Substitutions in a minibinder against a general stress protein with an FMN-binding split barrel domain

Target, a general stress protein with an FMN-binding split barrel domain (possibly one domain of the full protein): MAESNENIQKVRDIIKGTRIAMLTHVDEDGRLVSKPMATQDVDFDGTVRFIAERASGQGTAIQKNPNVNVAYAGSGAWVSLSGSARIVNDTDKLRELWSSFTDSWLEGGPENPNNVLIEIDADTAEYWDSPGSSKVTQVANLIKAKVTGNTVEGENEVVDL

Starting minibinder, 63 residues: SEPLMFAFIAIIQRFQAKFGIPEELAFDYFERVLEEVRAQGKDPKHMTADELFRKFADFVRAQ

The two are predicted to dock like this:
């Protein structure tokens, strides 16, 4: 339990310190395609959000196959998140997340229906941390139990490898 | 547009590499530069990469 909290906190810290991530999705031809995406300046709570253009075509591919990976490659620290994605029209969340950077590359602000969220619910997180501390761990189902609320008692374990 | 996002990310990473600062800090500084540019009545979407890089460098040196 204490080690599980340490592992989740480490994942959180690496994600927070990494402002550019690679989002990998399965395209309509079944190929893995990765794009650099600007991360949001928020604490990781099991869900990752990216702001994207509806017209980019990622939305169609994600709706067909929601399996994604988000890779964070920091300075001497890395996280791989595996999970599922969906396209969300949520103007209130877009307003909350809208930054000077977002405004620099998108038109029409949070109210423009071409501006959407890619929401990713993480199933598994692995991290690598160097030097002086290096752990490979799977954080399965702990994030899912937290996301589904208080009615589910989690018996999931973080497994250090 | 996505091409513009990729261009801005490239500018941030180029600056990060040149000055050896953490990515998070480079991103934060770039957002502050964008705010200054807009306060001066300019639109970042219409600036060249060299113009933005110079403003970025000036901002960091003033810190």
């Amino acid at each position: 339990m204490a080690e599980s909290n340490e592992n989740i906190q480490k994942v959180r810290d690496i994600i927070k310190g990494t402002r550019i991530a690679m989002l990998t999705h399965v395209d309509e031809d079944g190929r893995l395609v990765s794009k650099p995406m600007a991360t949001q300046d928020v604490d990781f709570d099991g869900t990752v959000r990216f702001i994207a253009e509806r017209a980019s075509g990622q939305g169609t591919a994600i709706q067909k196959n929601p399996n994604v990976n988000v890779a964070y490659a920091g300075s001497g620290a890395w996280v791989s998140l595996s999970g599922s994605a969906r396209i969300v029209n949520d103007t209130d969340k877009l307003r909350e997340l809208w930054s000077s950077f977002t405004d620099s590359w998108l038109e029409g602000g949070p109210e423009n229906p071409n501006n959407v969220l890619i929401e990713i619910d993480a199933d598994t997180a692995e991290y690598w941390d160097s030097p002086g501390s290096s752990k490979v761990t799977q954080v399965a189902n702990l994030i899912k139990a937290k996301v589904t609320g208080n009615t589910v008692e989690g018996e999931n374990e973080v497994v250090d490898l | 547009s996505e091409p513009l996002m990729f261009a801005f990310i490239a500018i941030i990473q180029r600056f990060q590499a040149k000055f050896g600062i953490p990515e998070e800090l480079a991103f934060d500084y770039f957002e502050r530069v964008l705010e200054e540019v807009r306060a001066q009545g300019k639109d970042p979407k219409h600036m060249t990469a060299d113009e933005l890089f110079r403003k970025f460098a000036d901002f960091v040196r003033a810190q």

The target site comprised strand residues I20, K35 to A38 and E53, the loop residue R19, and a short helix with flanking loops, S99 to E107, which presented the rings of F101 and W105. The binder covered it mainly with helices 1 and 2. All structures and changes in binding described here were computed, and none was measured in the laboratory. Each candidate was built on and compared with the working design, the best design up to that point.

Candidate 1 combined S1->M and E24->Y. The binder's S1 had formed a backbone hydrogen bond with target W105, and E24, in helix 2, had rested against target R19, near the like-charged D41. The pair was classified as reducing predicted affinity and was dropped. M1 lay against target E53 and W105, its backbone now bonding to E53, while Y24 only grazed target G17 and R19. The salt bridge from binder D28 to target R19 disappeared, so lost polar contacts may have outweighed the added packing.

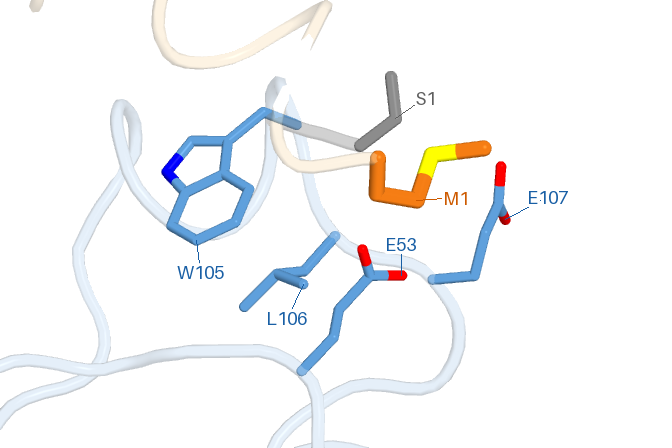
S1->M near target E53 and W105, with the old side chain in gray, the new one in orange and target residues in blue. These views use one predicted model apiece and draw its polar contacts as dashes; the discussion ignores those that don't recur across predictions.

Candidate 2 carried E35->R and R38->F in helix 2, where E35 had hydrogen-bonded to target S100 and R38 had formed a salt bridge with target D103. In this variant, predicted recognition of the target was poorer, and the starting design was retained. R35 scarcely reached S100, and F38 lay against S100 and D103. A phenyl ring cannot pair with a carboxylate's charge, making the lost bridge a plausible cause.

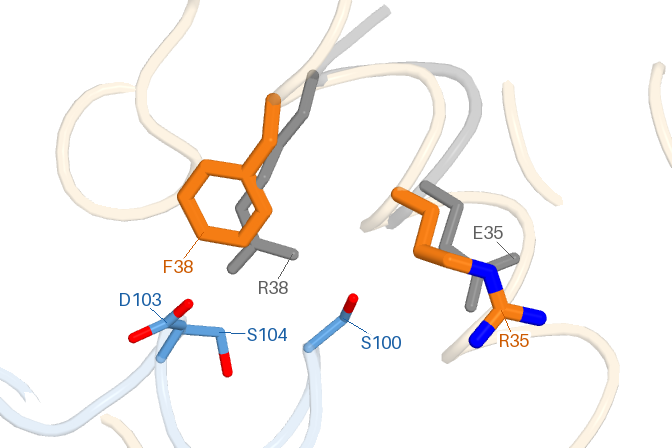
R38->F and E35->R beside target S100, D103 and S104.

Candidate 3 introduced F6->L and E24->N. F6, in helix 1, had contacted target P36, while E24 had sat against target R19 and close to D41. Predicted affinity after these substitutions improved, and this became the working design. L6 kept the P36 contact, and N24 hydrogen-bonded to the backbone of target K16 while touching G17 and R19. The neutral amide probably relieved repulsion from D41, although neither substitution was tested alone.

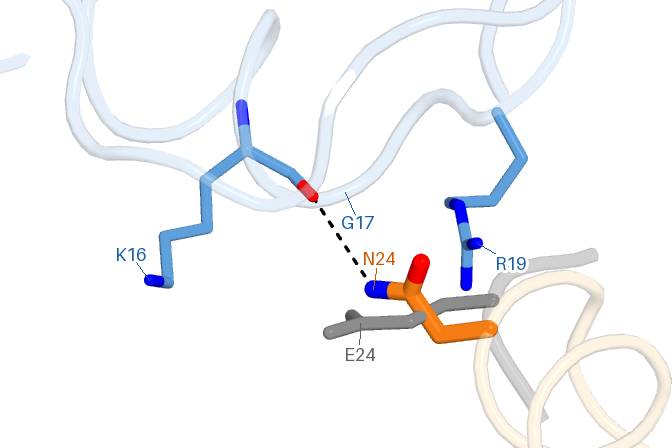
E24->N beside target K16, G17 and R19.

Candidate 4 paired E31->Y with K45->Y. E31, in helix 2, had formed a salt bridge with target R19, hydrogen-bonded to S99 and touched F101. The binder's loop residue K45 had bonded to the backbone of target D103 and lain along S104 and E107. With both tyrosines in place, the binder was predicted to fall far short of the working design. It could not be placed reliably on the target, leaving new contacts unknown. Bulky rings may have been poor substitutes for flexible, charged side chains.

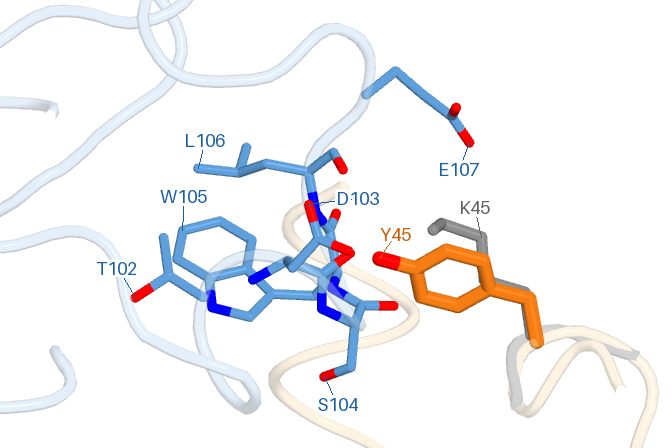
K45->Y laid onto the earlier design's pose, beside target T102 to E107.

Candidate 5 contained M5->L in helix 1 and F30->I in helix 2. Both original residues had contacted target F101, and M5 had also reached target W105. When these substitutions were made, predicted binding went down, and they were not kept. L5 retained both partners, but I30 hardly met F101. Binder F8 gained contact with that ring as I9 lost it, and binder D28 lost its bridge to target R19. The branched side chains may have fitted less closely around F101.

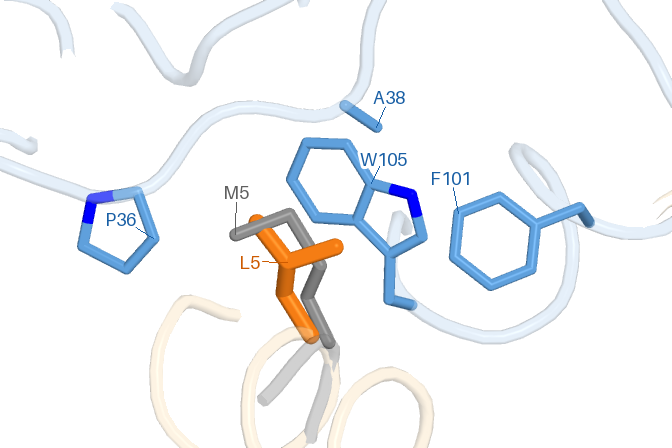
M5->L among target P36, A38, F101 and W105.

Candidate 6 combined F8->N and E35->R. F8, in helix 1, had rested on target S104, and E35 had hydrogen-bonded to target S100. The pair was classified as enhancing predicted affinity and was carried forward. N8 hydrogen-bonded to S104 and touched target F101, R35 only brushed S100, and binder K45 gained contact with target L106. A small amide plausibly suited the serine hydroxyl better than a phenyl ring did. E35->R had now appeared in both a gain and a loss, so its own effect remained unresolved.

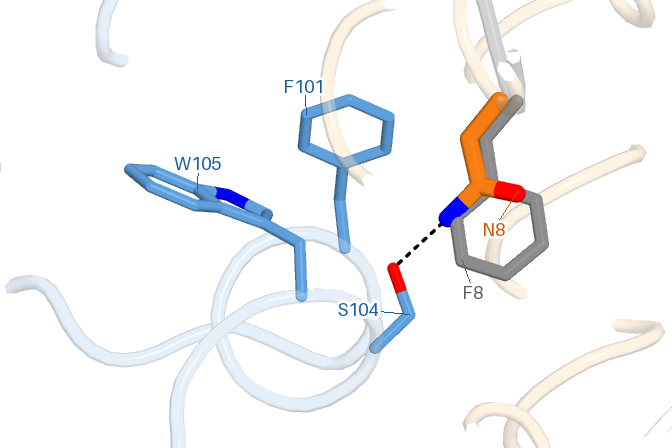
F8->N beside target F101, S104 and W105.

Candidate 7 carried F27->L and R38->K in helix 2. F27 had spanned target R19, I20 and F101, and R38 had paired with target D103. Modelled recognition was poorer in this variant, which was set aside. K38 preserved the salt bridge, but L27 no longer reached I20, and binder E31 lost its bridge to R19. Leucine may have been too small to fill the space between I20 and F101, though lysine could also have contributed.

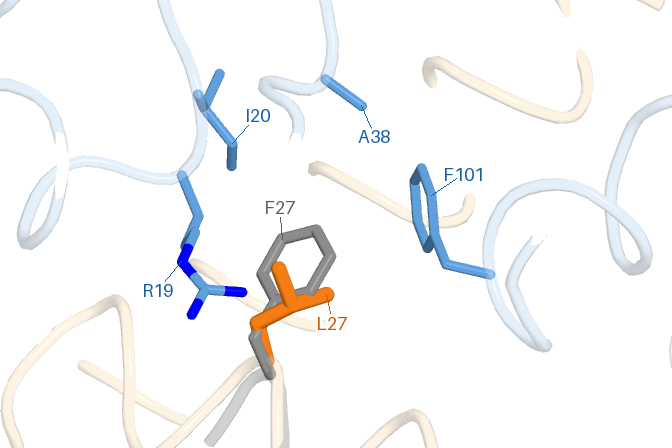
F27->L among target R19, I20, A38 and F101.

Candidate 8 introduced L34->R and R35->P in helix 2. L34 had lain against target S100 and S104, whereas R35 had made only glancing contact with S100. Predicted affinity was greatly reduced, and the working design stood. R34 kept only S104, P35 remained marginal, and binder K45 lost contact with target L106 and E107. Proline lacks the backbone amide hydrogen that a helix uses and may have strained helix 2, while arginine put a charge where a hydrophobic side chain had fitted.

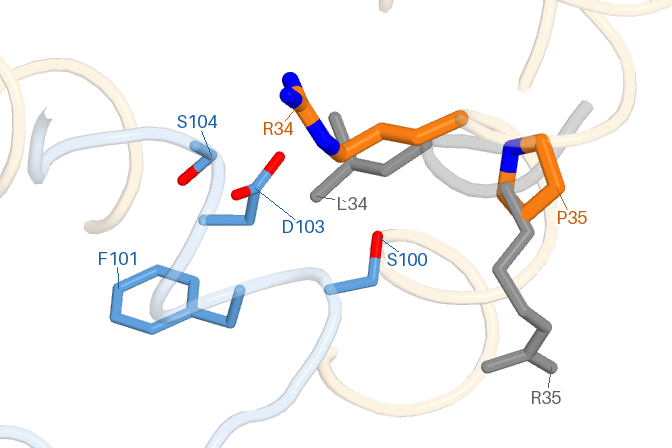
L34->R and R35->P near target S100, F101, D103 and S104.

Candidate 9 paired L6->Y with F53->Y. L6 had touched target P36, and the binder's F53, in helix 3, had no persistent target contact. With these in place, the binder was predicted to outbind the working design and replaced it. Y6 lay against P36, and Y53 still made no lasting contact. Binder I9 shifted from target F101 to P36, and binder E23 gained a hydrogen bond to the backbone of target I20. Aromatic rings often stack well on proline, but the earlier gain had included removal of a ring here, so stacking alone was an incomplete explanation.

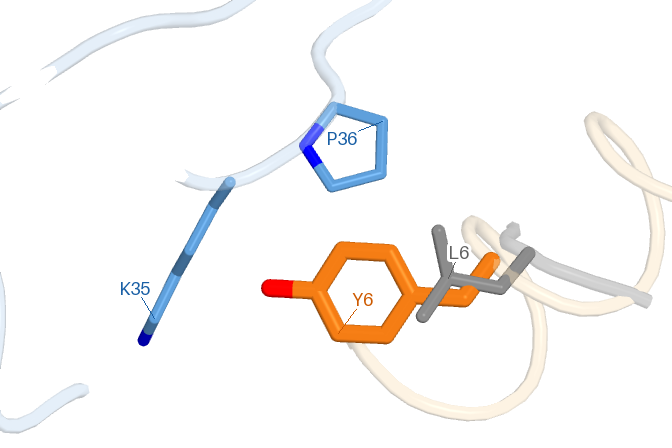
L6->Y beside target K35 and P36.

Candidate 10 contained S1->V and F27->L. S1 had made its backbone bond with target W105, and F27 had contacted target R19, I20 and F101. Making these substitutions lowered predicted binding sharply, and neither was kept. No dependable binding geometry emerged. This second loss involving F27->L supported a role for the ring, while its greater size could have reflected valine at position 1 or the changed background.

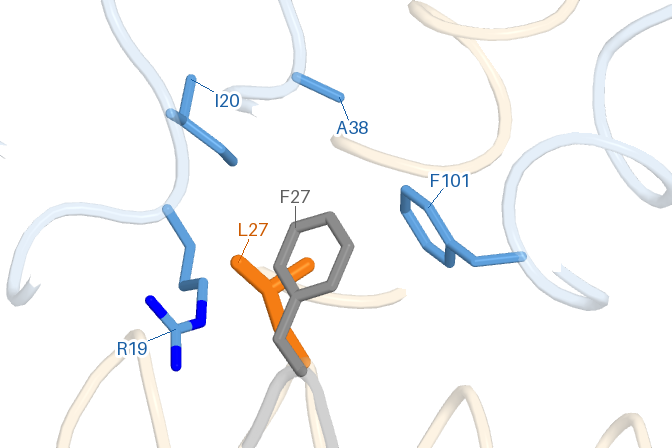
F27->L with target R19, I20, A38 and F101.

Candidate 11 combined F27->W and E31->W, one helical turn apart. F27 had lain across target R19, I20 and F101, while E31 had touched target S100 and F101 and hydrogen-bonded to S99 and the F101 backbone. The pair was classified as strongly reducing predicted affinity and was discarded. The modelled complex was too uncertain for contacts to be assigned. Two indoles may have crowded F101 while removing the glutamate's polar contacts.

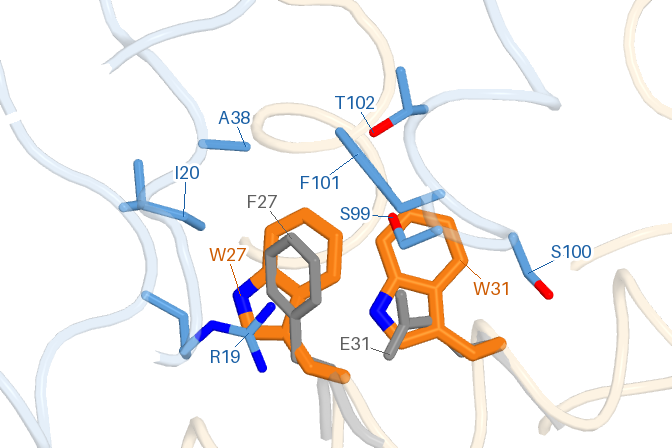
E31->W and F27->W laid onto the earlier design's pose, near target R19, I20, S99 and F101.

Candidate 12 carried E2->I and R38->E. E2, at the start of helix 1, had formed a salt bridge with target K35 and hydrogen bonds with target S56 and, through its backbone, the like-charged E53. R38 had paired with target D103. In this variant, predicted recognition was far poorer, and the working design was unchanged. I2 touched only target W105, and E38 placed a negative charge beside D103. Losing both salt bridges and adding this repulsion probably accounted for the decline.

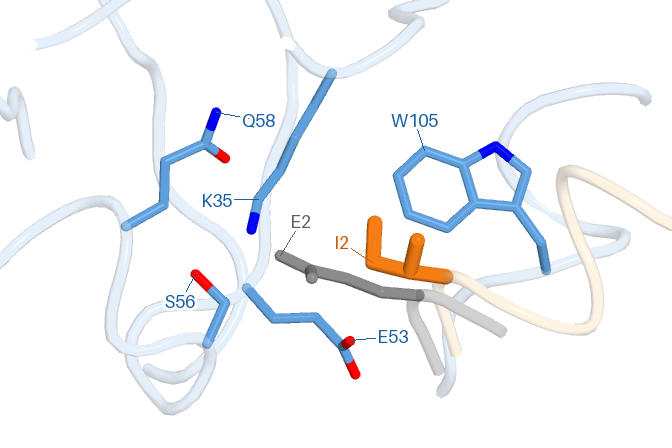
E2->I near target K35, E53, S56 and W105.

Candidate 13 introduced F15->A and Q16->A in helix 1, at positions with no sustained target contact. Predicted affinity improved, and both entered the working design. Neither alanine engaged the target. Binder E31 regained its salt bridge with target R19, while binder E23 lost its hydrogen bonds to the backbone of target R19 and I20. These contacts did not clearly explain the gain, and alanine's preference for helices may have helped indirectly.

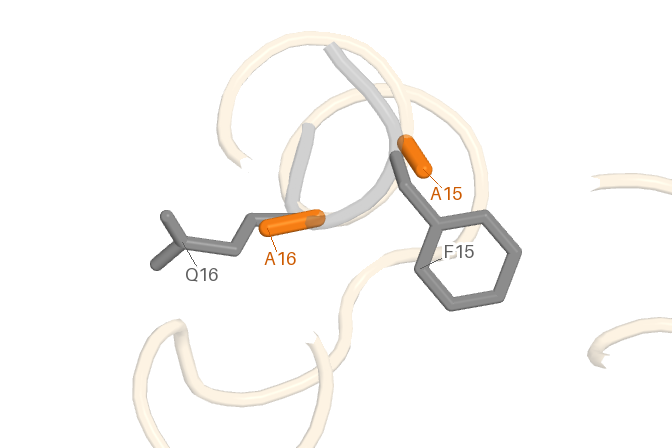
F15->A and Q16->A, with no target residue close enough to be drawn.

Candidate 14 paired M5->E with F30->V. M5 had nestled among target M37, F101 and W105, and F30 had contacted F101. With this pair in place, the binder was predicted to underperform the working design by a wide margin. Its position on the target was unresolved. Burying a carboxylate among hydrophobic side chains was probably costly, and valine may have been too short to reach F101.

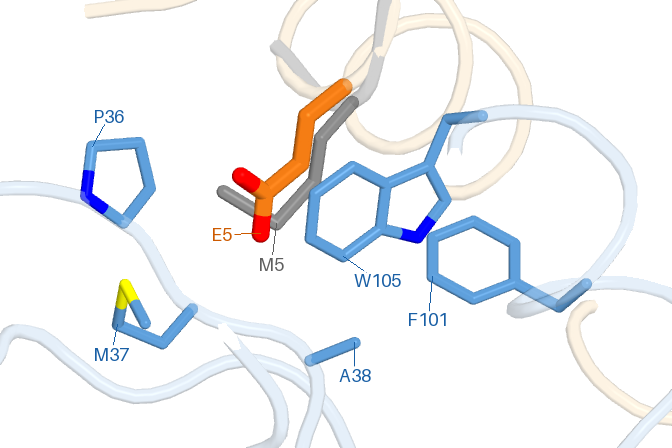
M5->E among target M37, F101 and W105.

Candidate 15 contained S1->I and F27->E. S1 had bonded to the backbone of target W105, and F27 had covered target R19, I20, A38 and F101. When these substitutions were made, predicted binding fell steeply, and they were dropped. No trustworthy arrangement of the complex was obtained. Despite the nearby arginine, glutamate probably suited this largely nonpolar patch poorly, although an effect of isoleucine could not be excluded.

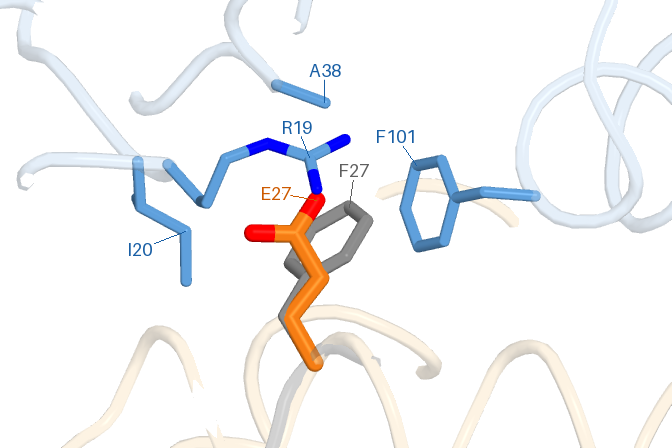
F27->E laid onto the earlier design's pose, among target R19, I20, A38 and F101.

Candidate 16 combined Y6->P and N24->D. Y6 had rested on target P36, while N24 by then only skimmed target G17 and R19. The pair was classified as greatly reducing predicted affinity and was not adopted. The binder's placement was too doubtful to interpret. Proline may have disturbed helix 1, and aspartate restored a negative charge where glutamate had earlier lain near target D41.

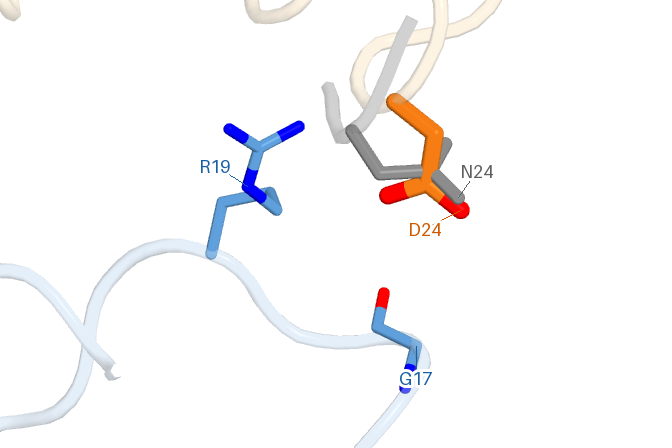
N24->D beside target G17 and R19.

The best design overall was candidate 13, which had a confidently modelled interface and was predicted to bind far better than the starting design. It carried F6->Y, F8->N, F15->A, Q16->A, E24->N, E35->R and F53->Y.

Final sequence: SEPLMYANIAIIQRAAAKFGIPENLAFDYFERVLREVRAQGKDPKHMTADELYRKFADFVRAQ

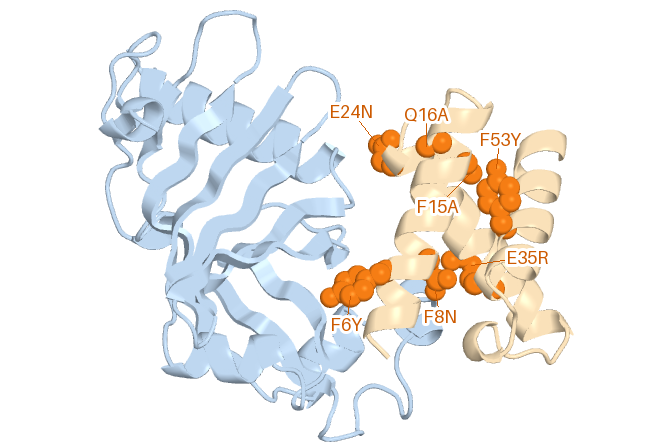
The whole final complex, with the target in pale blue, the binder in pale orange and side chains that differ from the start as orange spheres.

Because substitutions came in pairs, preferences at single positions remained inferences. The predictions favored a hydrophobic center, with binder M5, F27 and F30 around target F101, supported by binder L4, I9, I12 and L34, and with binder Y6 on target P36. Around this center they favored complementary charges: binder E2 opposite target K35, binder D28 and E31 opposite target R19, and binder R38 opposite target D103, with binder K45 reaching the D103 backbone. Small neutral amides suited binder positions 8 and 24, and alanines suited 15 and 16, away from the interface. The predictions disfavored variants with acidic residues at binder positions 5, 24, 27 or 38, smaller side chains at 27 or 30, bulky rings at 31, 38 or 45, tryptophan at 27, or proline within either binding helix.